The surface this binder covered on its target, a YigZ family protein, was built mostly from β-strands, bordered by helices and loops. It offered exposed backbone, hydrophobic side chains and a scattering of charges. All structures and binding effects described here were predicted by computer, and none was measured.

Target sequence: MQTSYKTVYAGGTSEIIEKKSRFIATVIPIKSEEEALSFIEQMKKKNWDASHNCSAYVLGLNQELQRCSDDGEPSKTAGRPMLDILLGEGIHNTAVVVTRYFGGTLLGTGGLVRAYQSAAKEGLANSIIIEKHFGKQYEITTDYNGIGKLQYIAGTMNLTILSTDYTDIVKATLLIPPDAFGSFQKKITEATNGRAVMEELADVYYAFLDQEILIENA

Starting 64-residue minibinder: DDDEGVIVTLSVYVKDDRGEWEPYETLASRGRDTRRARIRRIRRVHRRFGDNAYVQITRERVAR

The binder's third strand paired with the target's backbone at G11 and T13, while its helix lay across the target's Y9, A10 and the stretch from L209 to L214. Its first two strands reached the target helix carrying E35 and Q42. Each variant was made from, and compared with, the current lead, initially this starting design.

R43L, in the binder's helix, came out level in the prediction. Arginine had formed a salt bridge with target E212 and leaned against L214, whereas leucine rested against target Y9, L209 and E212. The new hydrophobic contact may have offset the loss of that bridge and of polar links elsewhere. The edit was not kept.

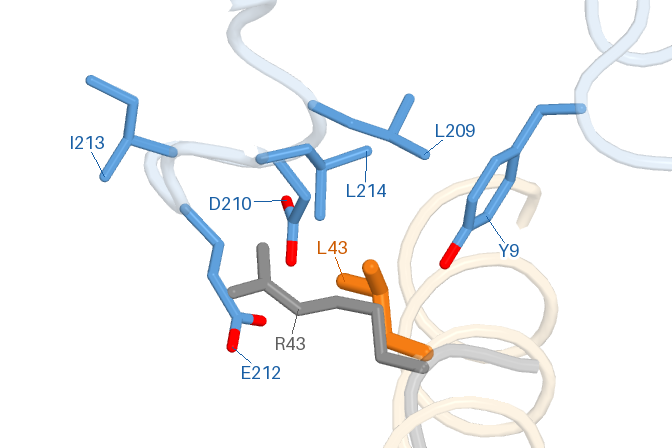
R43L, with the old side chain in gray, the new one in orange, and target residues including Y9, L209, E212 and L214 in blue. In every panel, a dashed line is a polar contact in that particular model; only those that persist from model to model count as bonds in the text.

E4D shortened an acidic side chain in a binder loop and left the score about the same. Neither residue made steady contact with the target, so there was probably little to gain or lose.

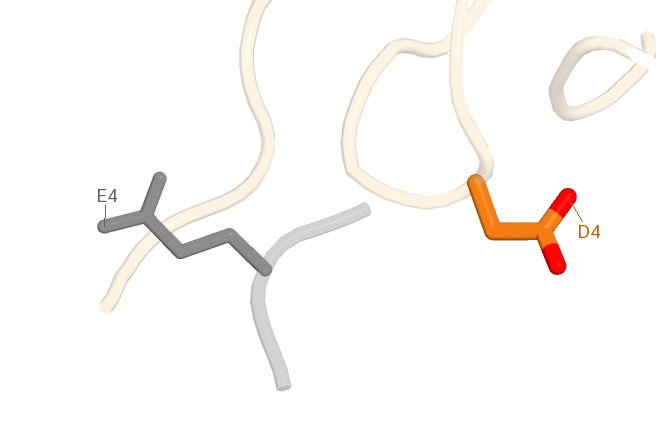
E4D, with the old binder laid onto the new pose and no target residue near enough to draw.

V55L, in the third strand, also tied with the current lead. Valine's backbone had hydrogen-bonded to that of target G11, which leucine only grazed. Elsewhere, binder Y54 gained contact with target F39, while polar links to target E35 and Y9 disappeared. The contacts did not clearly explain why these losses cost nothing overall.

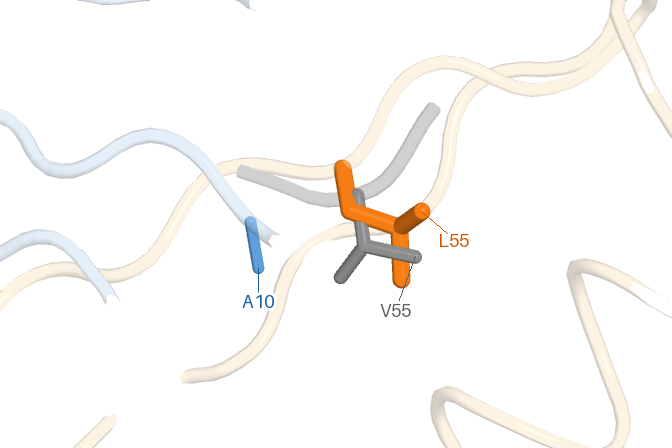
V55L beside target A10.

Further along that strand, I57V made no real difference to the prediction. Valine preserved isoleucine's contacts with target A10 and I128 and its backbone pairing with G11 and T13. Both residues are hydrophobic and β-branched, a shape that suits strands, which may be why the swap was tolerated. Isoleucine stayed.

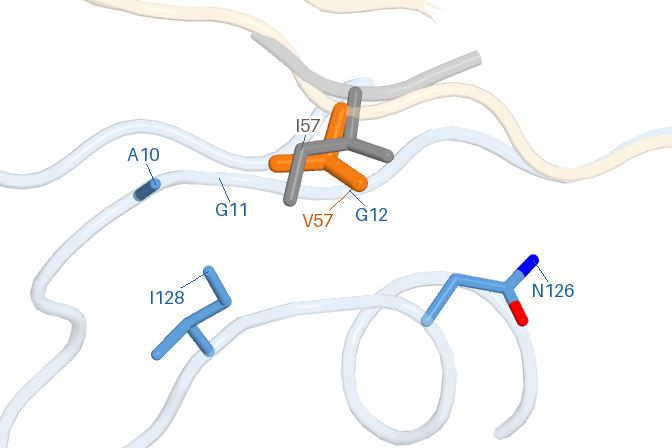
I57V among target A10, G11, G12, N126 and I128.

I39G, in the helix, was inferior by the score. Isoleucine had nestled against target L209 and D210, and glycine kept no steady contact. Removing the side chain probably left this patch uncovered, and glycine's flexibility may also have weakened the helix.

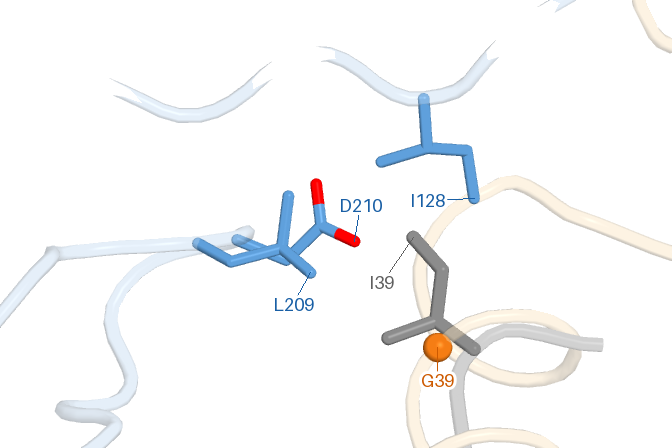
I39G with target I128, L209 and D210.

I39A put a methyl group at the same position and came out behind as well. Alanine only brushed the target's L209 and D210. Because alanine favors helices, the two variants together pointed to lost side-chain bulk as the likelier shared cause.

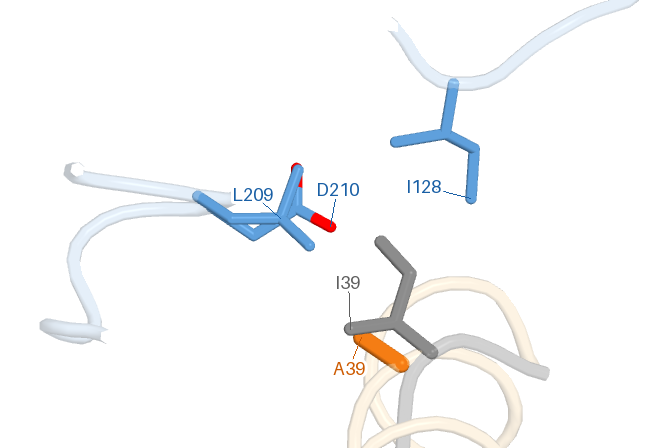
I39A with target I128, L209 and D210.

With R36T, another helix edit, the prediction was essentially unchanged. Arginine and threonine each made only glancing contact with target D210, suggesting a peripheral position. The starting design remained the current lead.

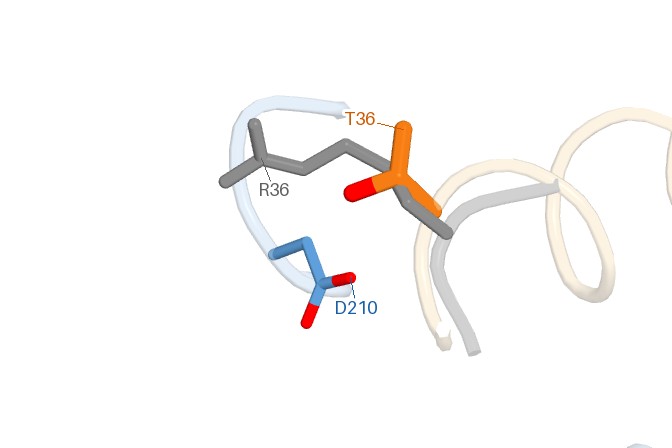
R36T near target D210.

W21F, in the second strand, came out ahead in the prediction. Phenylalanine retained tryptophan's backbone hydrogen bond to target Q42 and added contact with E35, so the smaller ring may have fitted better against the target helix. Elsewhere, binder H46 shifted its hydrogen bond to the backbone of target Y9, binder Q56 gained one to the backbone of target V27, and binder R43 lost its close fit against target E212. The edit was carried forward.

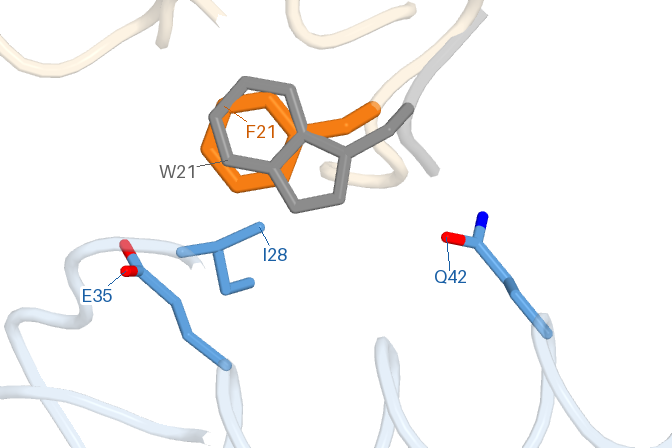
W21F with target I28, E35 and Q42.

Enlarging a third-strand aromatic with Y54W gave a variant that was inferior by the score. Tyrosine had lain against target I28 and P29, while tryptophan met T26, I28 and F39. Meanwhile, binder K15 lost its salt bridge to target E35, binder F21 lost contact with that same residue, and binder H46 lost its hydrogen bond to target Y9. The larger ring may have found room at the expense of the surrounding interface.

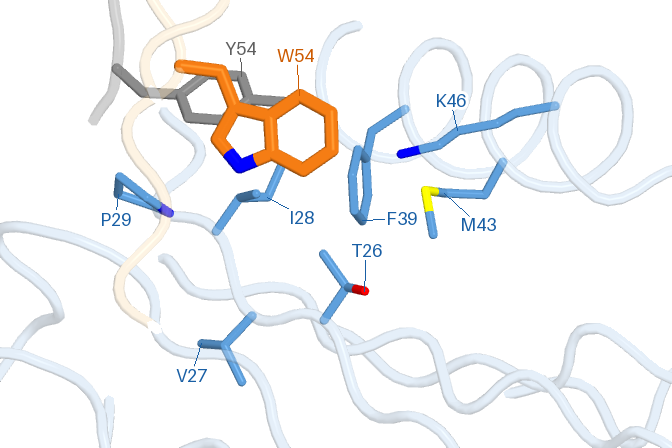
Y54W with target residues including T26, I28, P29 and F39.

E20V, in the second strand, proved superior by the score. Glutamate had hydrogen-bonded to target Q42, and valine merely skimmed S38 and Q42, so the contacts did not account for the gain. Valine's preference for strands, or the removal of a negative charge, might have helped. The current lead now carried W21F/E20V.

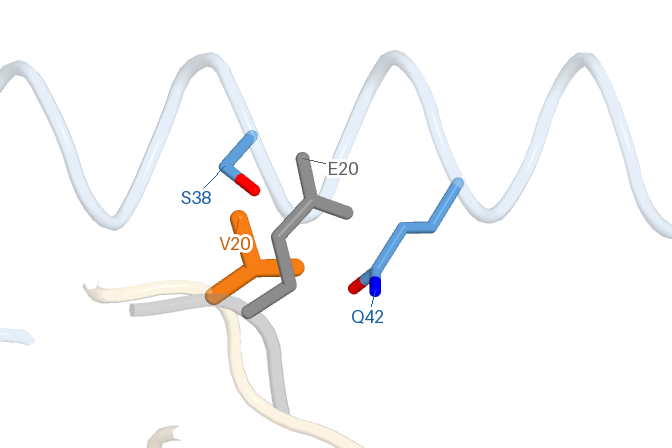
E20V beside target S38 and Q42.

E22Q removed another negative charge from that strand and finished even with the current lead. Both side chains hardly reached target Q42. Removing charge from this strand did not appear to be a general benefit, and glutamate was retained.

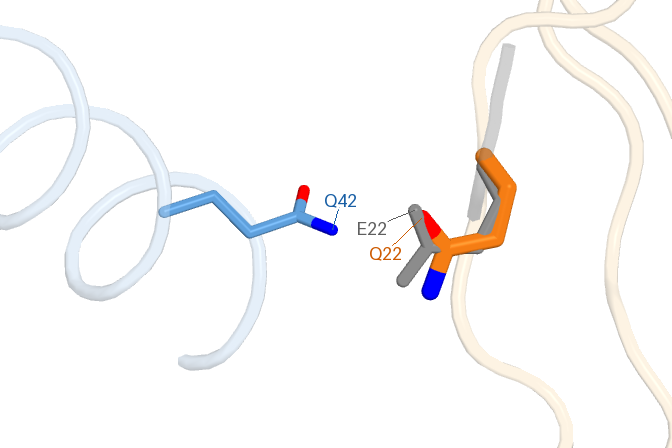
E22Q near target Q42.

The binder loop edit D51W came out behind in the prediction. Aspartate had sat against target K31, and tryptophan kept that contact while also reaching E216. Giving up a negative charge near a lysine may have cost more than the ring supplied, though the contacts alone did not settle it.

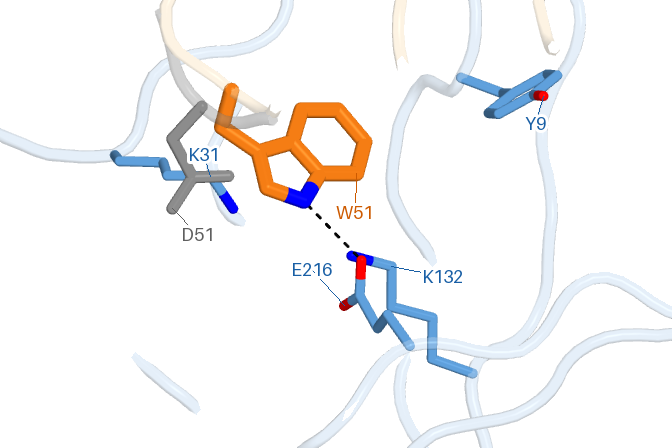
D51W with target Y9, K31, K132 and E216.

By the score, Q56L in the third strand was superior. Glutamine had hydrogen-bonded to the backbone of target G11, G12 and V27 and touched T13. Leucine instead spread over target G11, G12, T13 and T26, while binder I42 and R43 picked up contacts with target A10 and Y9, respectively. Glycines leave a strand surface open, and leucine may have covered it without the cost of stripping water from a polar amide. The current lead became W21F/E20V/Q56L.

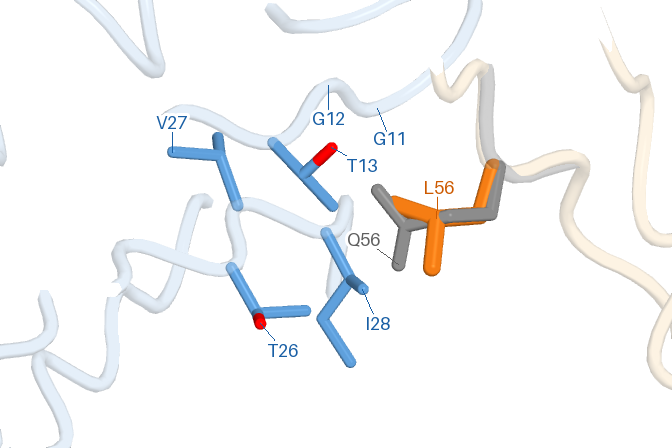
Q56L with target residues including G11, G12, T13 and T26.

Next door, I57H fell behind in the prediction. Histidine kept isoleucine's contact with target I128 and backbone pairing with G11, but lost the contact with A10 and the pairing with T13. It hydrogen-bonded to the backbone of target N126, while binder R59 lost its own bond there. Given that valine had been tolerated, this site seemed to prefer a branched hydrophobic side chain to a polar ring.

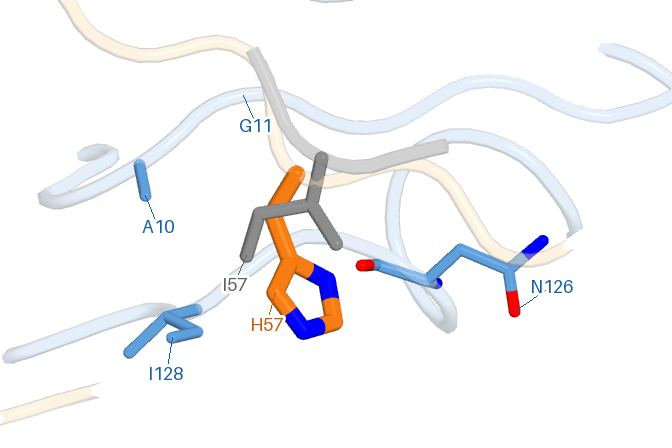
I57H among target A10, G11, N126 and I128.

T58S, also in the third strand, scored on a par with the current lead and was not adopted. Serine touched target T13 as threonine had, although binder R59 lost some contact with target N126. Threonine's extra methyl group appeared dispensable.

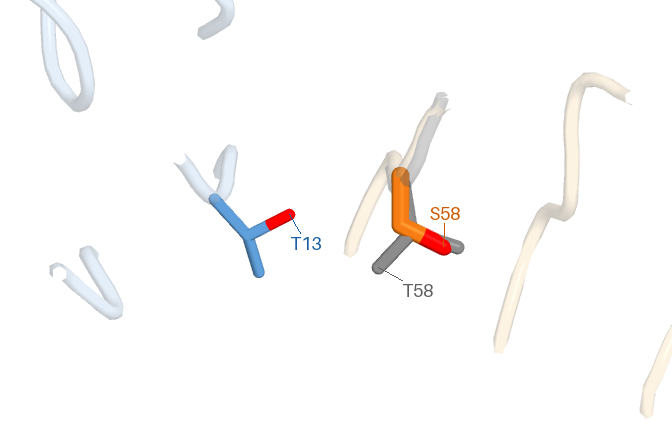
T58S beside target T13.

D51W was tried again, now alongside Q56L, and came out about even. Here aspartate had both touched target K31 and formed a salt bridge with it. Tryptophan gave up the bridge but lay against target Y9, P29 and K31 and hydrogen-bonded to E216, while binder R43 lost contact with target Y9. This broader footprint may have repaid the lost charge, as the earlier one had not. Aspartate stayed.

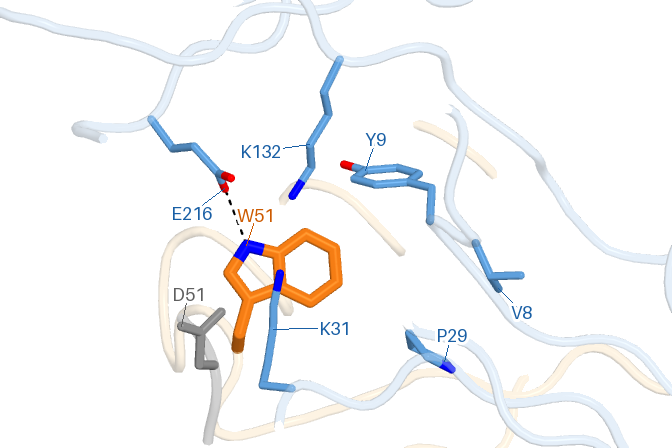
D51W with target residues including Y9, P29, K31 and E216.

The best design overall was E20V/W21F/Q56L. It came out far ahead of the start in the prediction, and its interface was modelled with confidence.

Final sequence: DDDEGVIVTLSVYVKDDRGVFEPYETLASRGRDTRRARIRRIRRVHRRFGDNAYVLITRERVAR

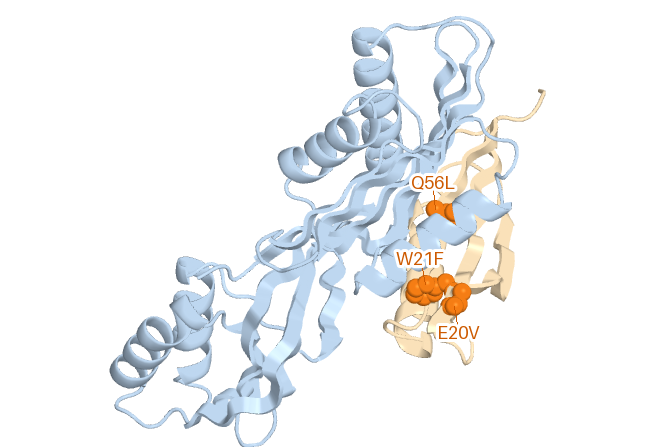
The final complex, with the target in pale blue, the binder in pale orange and the side chains of E20V/W21F/Q56L as orange spheres.

Against this target, the predictions favored a binder strand paired with target G11 and T13 through binder positions 55 and 57, with leucine at 56 and a branched hydrophobic residue at 57. In the binder's helix, they favored hydrophobic bulk at 39 to cover target L209, while 43 accepted arginine or leucine. Binder I42 and H46 covered target Y9, and binder K15 and R35 formed salt bridges with target E35 and D210, though none of these was edited. On the binder's second strand, phenylalanine was preferred at 21 and valine at 20.

The changes to avoid, by the same predictions, were shrinking binder I39 to alanine or glycine, placing histidine at 57 and enlarging Y54 to tryptophan. Tryptophan at binder position 51 was at best neutral despite reaching more of the target, so aspartate remained the safer choice beside target K31.